Mutating a nanobody against methylated-DNA–protein-cysteine methyltransferase

The target is methylated-DNA–protein-cysteine methyltransferase from Bacillales.

Target sequence: MQPFIFGGPYMTSIHKLDYESPIGVIEIMATNEAILSIFFSEKEKKKNLLQAQTPSVLTECYTQLDEYFKGERQNFSFSYQLKGTDFQQTVWKALIEIPYAETVTYQHIADSIGNEKAIRAVGNANGKNQLSIVFPCHRVIGSNGTLTGYAGGLWRKEWLLQHEKKWCQEREDARG

Starting nanobody, the first template, numbered sequentially along the chain: EVQLVESGGGLVQAGGSLRLSCVASGINANLKAVAWYRQPPGNERDWVATIYKSNTYYADSVKGRFTVSRDNAKNTLYLQMNSLEPEDTATYYCWDYDRRIWGQGTLVTVSS

Folding the sequences together gives this model.
Amino acid sequence: MQPFIFGGPYMTSIHKLDYESPIGVIEIMATNEAILSIFFSEKEKKKNLLQAQTPSVLTECYTQLDEYFKGERQNFSFSYQLKGTDFQQTVWKALIEIPYAETVTYQHIADSIGNEKAIRAVGNANGKNQLSIVFPCHRVIGSNGTLTGYAGGLWRKEWLLQHEKKWCQEREDARG
Amino acid sequence: EVQLVESGGGLVQAGGSLRLSCVASGINANLKAVAWYRQPPGNERDWVATIYKSNTYYADSVKGRFTVSRDNAKNTLYLQMNSLEPEDTATYYCWDYDRRIWGQGTLVTVSS
């Protein structure tokens, strides 16, 4: 298979690792130094398995996703590399500020990036989310409470919201 | 408008089986992405299983014991529950992801 070049004039090694989540297989793609993408796959079983050359950033991402789905992790700390347009990257960085188990509107995101009229463009950037879950576009909803869209399907968006709500409540209950 | 009605709950001994049904009624009551949730006494609702298109998804706690299915001609969602454990005691609800509506629930009690 020919190597693919992501936005550069030279070849970069690309590694993949599949994580089997409760709501489907997640494909993680990375260079030796950074995560490139996290997407829900329609594969029934994981195909990209751990290998001797799998970089540590990829196994770190895998571990953090596993902790998230077990309710043990709310925030992510692995290195990633953004490939989108400047506007897309601005939107994705704004998504990270949305707290776990909370939601905001598309208007809120547009306001926070200084472009209050860009609601449709914010929605489009959310649909092209490079790092599912980690850039939490599932936490962005319509002003009337509707979910509207999600690249992994609206049912996964709803599942993620209910998952976070459940574990947020359980953490509060454990602290008293 | 669409309504969801669960049935099939009851008292069962550990190791036993039950089959739950959730019937969707109303104008255009077609089911697309639908799920079973359960609420143990004194706790929040927990996800159990989802069916969407031809794919099924299960919580780890029920994998291998529970099977979700549906009959599109009857607008009915099913949950076959085998090898029941006392921890499965809960009110079971069906959930329509697209319409964001719950059924009224059916109580399952698993005795030791």

Every structure and every outcome below is a prediction model's reading of the interface, not a laboratory measurement.

Trial 1. The mutation is Y97M, in CDR3. The modelled interaction gets weaker, and the template stays as it was. In the template, the binder's Tyr97 lies against the target's Trp155 and Glu158. Met97 still covers Trp155 but no longer reaches Glu158, and the binder's Tyr37, a framework residue, loses its hydrogen bond to the target's Gln162. A likely reason is that methionine, flexible and nonpolar, offers little to a charged residue such as Glu158.

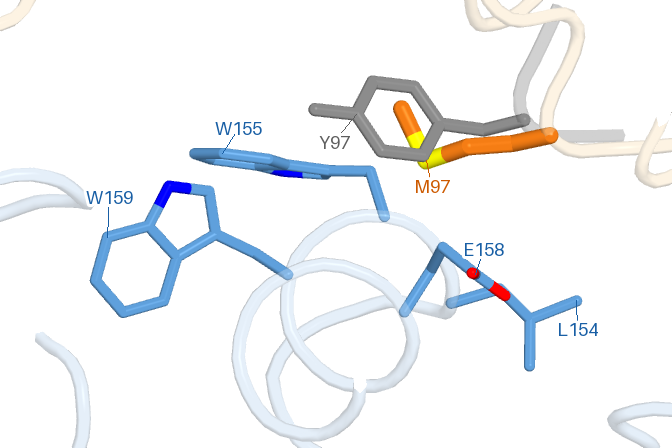
Y97M beside the target's Leu154, Trp155, Glu158 and Trp159, with the old side chain in gray, the new one in orange and the target's residues in blue. The close-ups each come from a single predicted structure, whose polar contacts are dashed; a bond that most other predictions lack is treated as absent in the text.

Trial 2. Two mutations are made together, A33N/D98S, one in CDR1 and one in CDR3. Predicted binding is greatly reduced, so neither is kept. The template's Ala33 sits against the target's Trp155, while Asp98 has no steady contact with the target. The model does not place the double mutant reliably, so its new contacts cannot be read. Asparagine is larger and more polar than alanine, which may suit the surface of a tryptophan poorly, but the two mutations are not separated here.

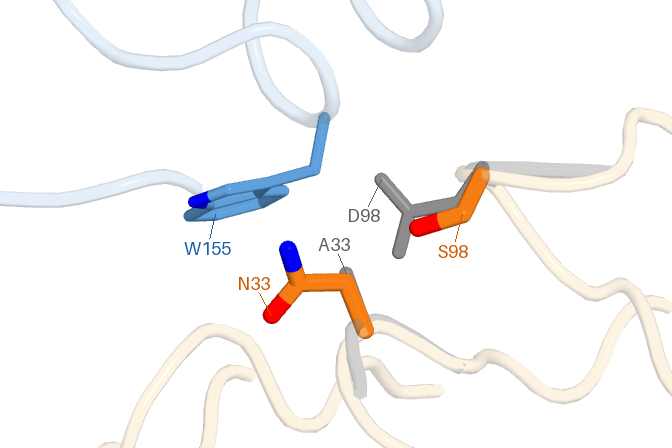
A33N/D98S laid onto the earlier design's pose, with the target's Trp155.

Trial 3. The pair A33I/Y52M changes CDR1 and CDR2. It underperforms the template in silico by a wide margin, and the template is unchanged. Both original residues, Ala33 and Tyr52, rest on the target's Trp155. Again the model gives no dependable placement for the mutant, so there are no new contacts to compare. Isoleucine is nonpolar, as alanine is, but bulkier, and a lack of room beside Trp155 is one possible explanation. Exchanging Tyr52's aromatic ring for methionine's flexible chain could equally be to blame.

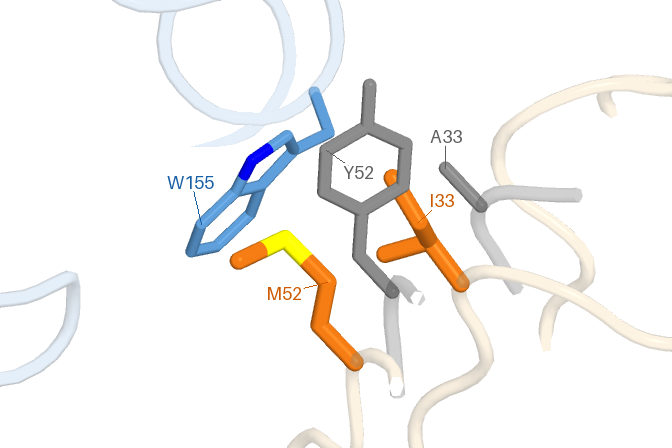
A33I/Y52M beside the target's Trp155.

Trial 4. T50R/Y97L joins a CDR2 mutation to one in CDR3. The predicted effect is strongly negative, and the template carries on without either. Thr50 packs against the target's Trp155, and Tyr97 touches both Trp155 and Glu158. The mutant's pose is too uncertain to show what Arg50 or Leu97 does instead. Placing a long, charged arginine where a small threonine met an aromatic surface is a plausible source of trouble, though Y97L may share the blame.

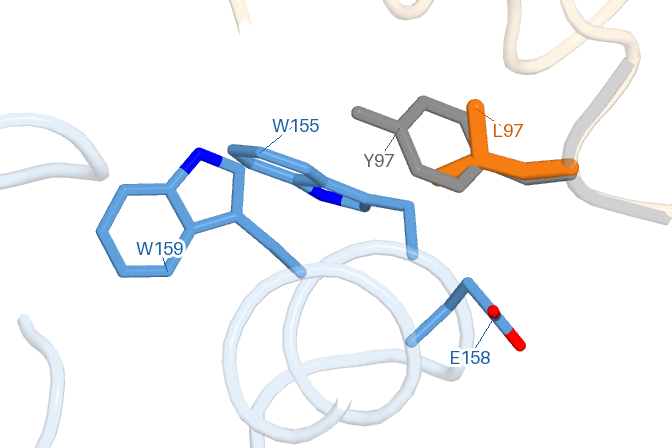
Y97L laid onto the earlier design's pose, with the target's Trp155, Glu158 and Trp159.

Trial 5. Y97F/R100K makes two conservative changes in CDR3. Even so, the modelled interaction gets weaker, and the template is retained. Phe97 keeps Tyr97's packing on the target's Trp155 and Glu158. The visible change is at position 100. Arg100 forms a salt bridge with the target's Glu158 and a hydrogen bond to the backbone of its Gly145, whereas Lys100 makes only light contact with Gly145, Thr146, Leu147 and Glu158. Lysine keeps the positive charge but has a different shape and fewer hydrogen-bonding groups, which may explain the looser hold.

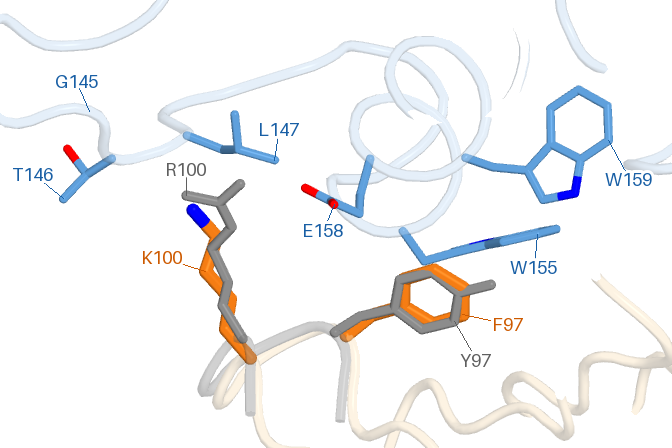
Y97F/R100K beside the target's Gly145, Thr146, Leu147, Trp155, Glu158 and Trp159.

Trial 6. Y52W/R100Y places larger or different aromatic residues in CDR2 and CDR3. Predicted binding is reduced, and the template remains in place. Trp52 spreads its packing from the target's Trp155 onto Gly152 and Gly153. Tyr100 keeps a hydrogen bond to Glu158 and packs on it, but Arg100's salt bridge and its bond to Gly145 are gone, and the binder's Trp95 no longer packs on Glu158. More surface at position 52 therefore does not make up for the rest. One inference is that uncharged tyrosine is a weaker partner for negative Glu158, though the mutations cannot be judged separately.

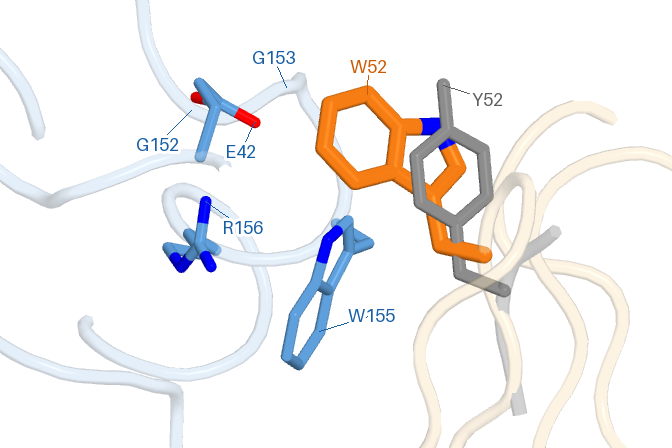
Y52W beside the target's Glu42, Gly152, Gly153, Trp155 and Arg156.

Trial 7. Y52H/N55R alters two CDR2 residues. The pair outperforms the template in silico, and both mutations are carried forward. His52 still packs on the target's Trp155, as Tyr52 did, and adds a hydrogen bond to it. Asn55 only grazed the target's Glu42. Arg55 instead hydrogen-bonds to the backbone of Glu42, and packs on Glu44 while forming a salt bridge with it. A positive side chain facing this acidic loop is a sensible reason for the gain, although His52 may contribute too.

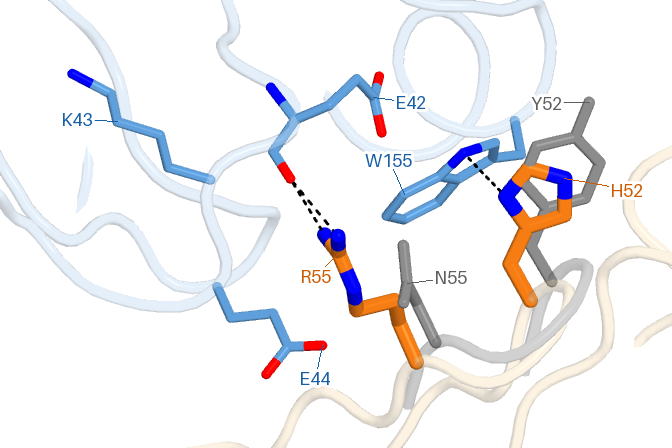
Y52H/N55R beside the target's Glu42, Lys43, Glu44 and Trp155.

Trial 8. Y97S/R100P changes CDR3 in the new template. Predicted binding is improved, and the template now includes both mutations. On paper much is given up: Tyr97's packing on the target's Trp155, Glu158 and Trp159, and Arg100's salt bridge with Glu158 and hydrogen bond to the Gly145 backbone. Ser97 makes only slight contact with Leu154, while Pro100 keeps the packing on Leu147. Elsewhere, the binder's Glu44 now packs on the target's Lys165 and Lys166, and Asp46 on Lys166. These two acids also move away from the target's Asp173 and Glu170, which carry the same charge. Better charge matching there may outweigh the losses in CDR3, so neither Tyr97 nor Arg100 is indispensable when both are replaced this way.

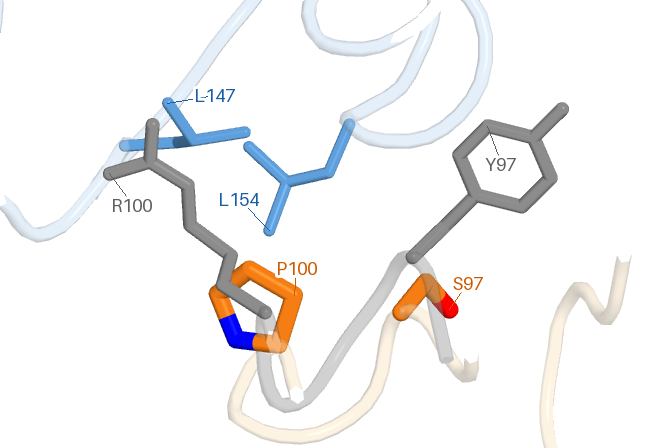
Y97S/R100P with the old binder laid onto the new pose, beside the target's Leu147 and Leu154.

Trial 9. K53R/R55Y returns to CDR2. The modelled interaction gets much weaker, and the template keeps Lys53 and Arg55. Arg55's hydrogen bond to the Glu42 backbone and its packing on Glu44 give way to Tyr55 packing on Glu42, and the light touch of Lys53 on Glu42 disappears. The binder's Tyr57 gains hydrogen bonds to the target's Glu42 and Arg156, and Trp47 now packs on Trp155. Against that, Ala33 leaves Trp155, and Glu44 leaves Lys165 and Gln169. Tyrosine's lack of positive charge near the acidic loop may matter, but K53R is a second suspect.

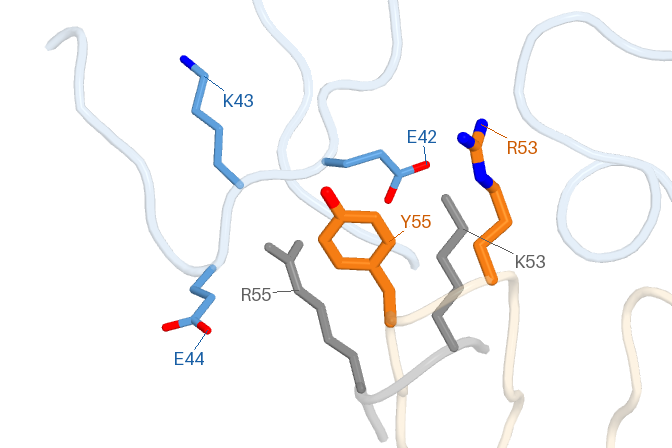
K53R/R55Y beside the target's Glu42, Lys43 and Glu44.

Trial 10. K53R is now tested alone. It underperforms by a wide margin in silico, so Lys53 stays. This one mutation is enough to cause a large predicted loss, which leaves the share due to R55Y in the previous trial unknown. Lys53 only brushes the target's Glu42, and Arg53 has no steady contact at all. Further away, Asp46 stops packing on Lys166, Trp47 on Pro22 and Trp95 on Leu154, while Ser97 gains packing on Leu154. Both side chains are positive, so charge alone cannot be the reason, and the local contacts do not explain so large an effect.

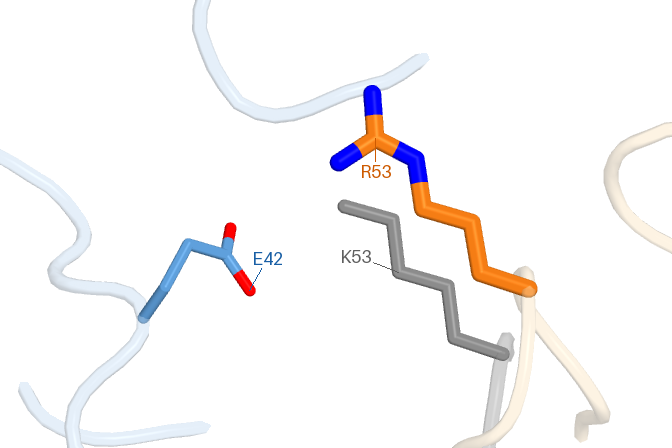
K53R beside the target's Glu42.

Trial 11. V34A trims a CDR1 side chain. The predicted effect is positive, and Ala34 joins the template. Neither Val34 nor Ala34 has a steady contact with the target, and no contact elsewhere is seen to change. The interface therefore does not explain the gain. The smaller side chain might ease packing within the nanobody itself, but that is only a guess.

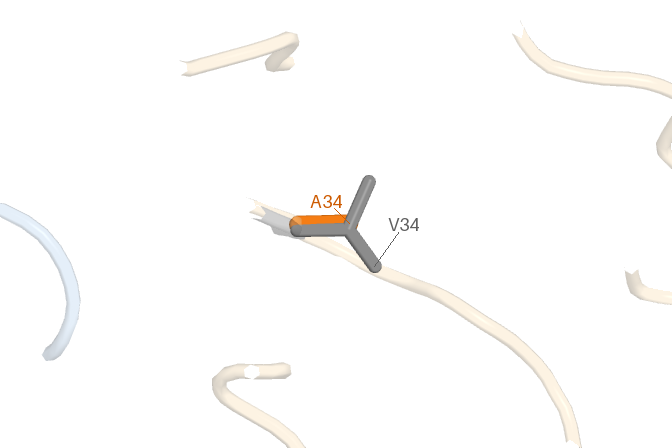
V34A, with no target residue close enough to be drawn.

Trial 12. Y57N replaces an aromatic residue in CDR2 with a small polar one. Predicted binding is greatly reduced, and Tyr57 is kept. Tyr57 packs on the target's Ile23 and Trp155, whereas Asn57 has only faint contact with Pro22 and Trp155. A new hydrogen bond from the binder's Tyr37 to the backbone of Trp159 does not compensate. Since this mutation stands alone, the result points to position 57 itself, and the lost aromatic surface is the likely reason.

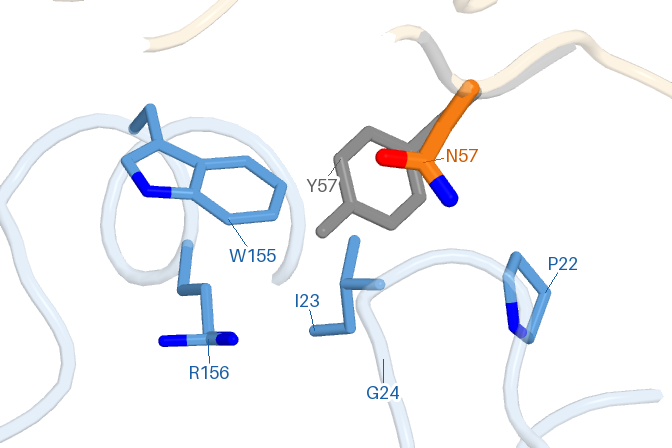
Y57N beside the target's Pro22, Ile23, Gly24, Trp155 and Arg156.

Trial 13. S97T adds a single methyl group in CDR3. Small as it is, the mutation makes the modelled interaction much weaker, and Ser97 remains. Thr97 packs on the target's Trp155, where Ser97 touched it and Leu154 only lightly. Other contacts rearrange: Trp47 moves onto Trp155, Tyr37 trades Gln162 for Glu158, and Tyr57 gains a hydrogen bond to Glu42, while Ala33 loses Trp155 and Glu44 loses Lys165. The extra bulk may push the binder out of its preferred fit, so that a local gain costs more elsewhere.

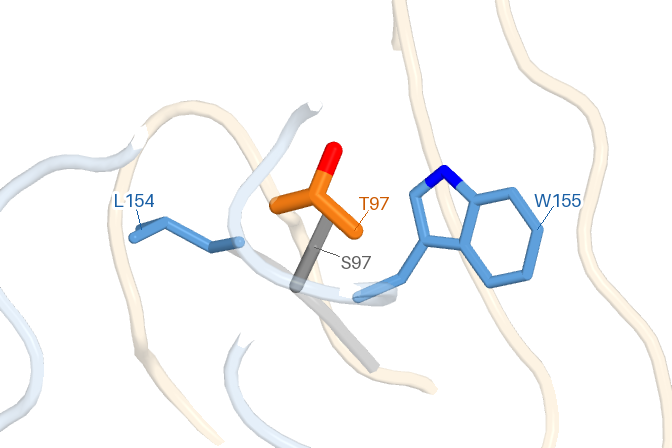
S97T beside the target's Leu154 and Trp155.

Trial 14. K32D/Y57F pairs a CDR1 mutation with one in CDR2. Predicted binding is essentially unchanged, and the template is left alone. Position 32 has no steady contact with the target before or after. Phe57 packs on the target's Ile23 and Trp155 just as Tyr57 does. This suggests that the ring matters more than the hydroxyl group, although K32D could be masking a small effect. His52's hydrogen bond to Trp155 and Arg55's salt bridge with Glu44 also vanish without a clear penalty, so neither looks decisive by itself.

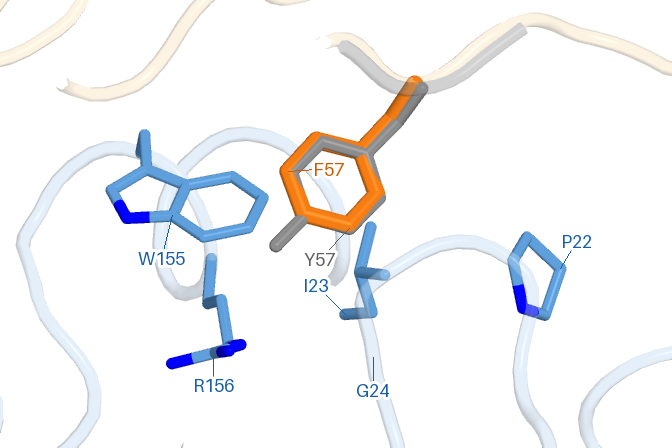
Y57F beside the target's Pro22, Ile23, Gly24, Trp155 and Arg156.

Trial 15. T50I/H52W enlarges two neighbors in CDR2. The pair falls far short of the template in silico, and neither mutation is kept. Ile50 still packs on the target's Trp155. Trp52 packs there too, extends to Gly152 and Gly153, and hydrogen-bonds to Glu42. Arg55 gains a hydrogen bond to the backbone of Lys43, Tyr57 gains one to Glu42, and Trp47 packs on Trp155. In exchange, Ala33 loses Trp155, Tyr37 loses Gln162 and Glu44 loses Lys165. The added bulk probably forces this rearrangement, much as in Trial 13.

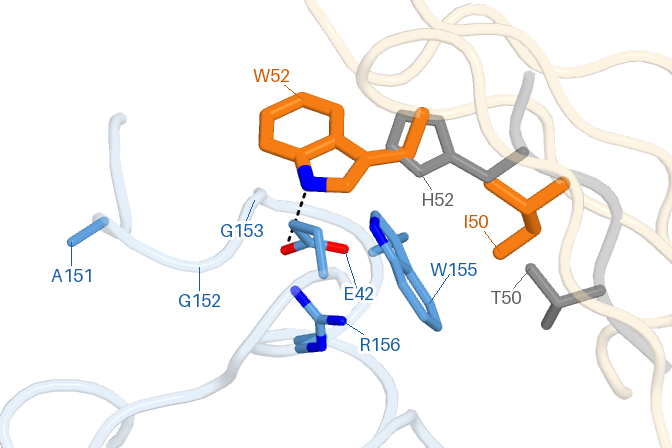
T50I/H52W beside the target's Glu42, Ala151, Gly152, Gly153, Trp155 and Arg156.

The best design is therefore the template from Trial 11, which carries Y52H/N55R, Y97S/R100P and V34A. Its predicted binding is far better than that of the starting nanobody.

Final nanobody: EVQLVESGGGLVQAGGSLRLSCVASGINANLKAAAWYRQPPGNERDWVATIHKSRTYYADSVKGRFTVSRDNAKNTLYLQMNSLEPEDTATYYCWDSDRPIWGQGTLVTVSS

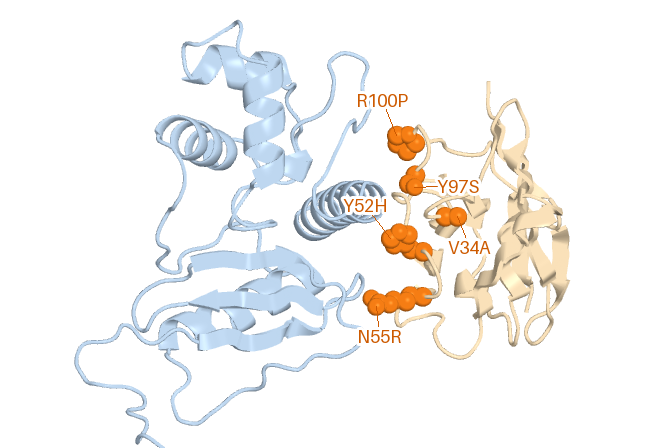
The whole final complex, with the target in pale blue, the binder in pale orange and the side chains that differ from the start shown as orange spheres.

What this target wants from a binder, as far as the predictions go, is a close fit around its Trp155. Binder positions 33, 50, 52 and 57 all meet that residue, as does Trp95. The predictions favor an aromatic ring at 57, where asparagine alone is very costly, and histidine at 52, where tryptophan did poorly in both of its pairings. They also favor keeping Ala33 and Thr50 small, though larger residues there were only tried alongside other mutations.

Around this center, charge should be matched. Arg55 suits the acidic loop at Glu42 and Glu44, while the binder's Glu44 and Asp46 suit the target's Lys165 and Lys166. In CDR3, serine at 97 with proline at 100 is favored as a pair. Threonine at 97 is best avoided, and so is arginine at 53, even though its contacts do not show why.

The broader lesson is to judge the whole interface. Several mutations gained a contact where they were made and lost the fit elsewhere, while V34A helped without touching the target at all.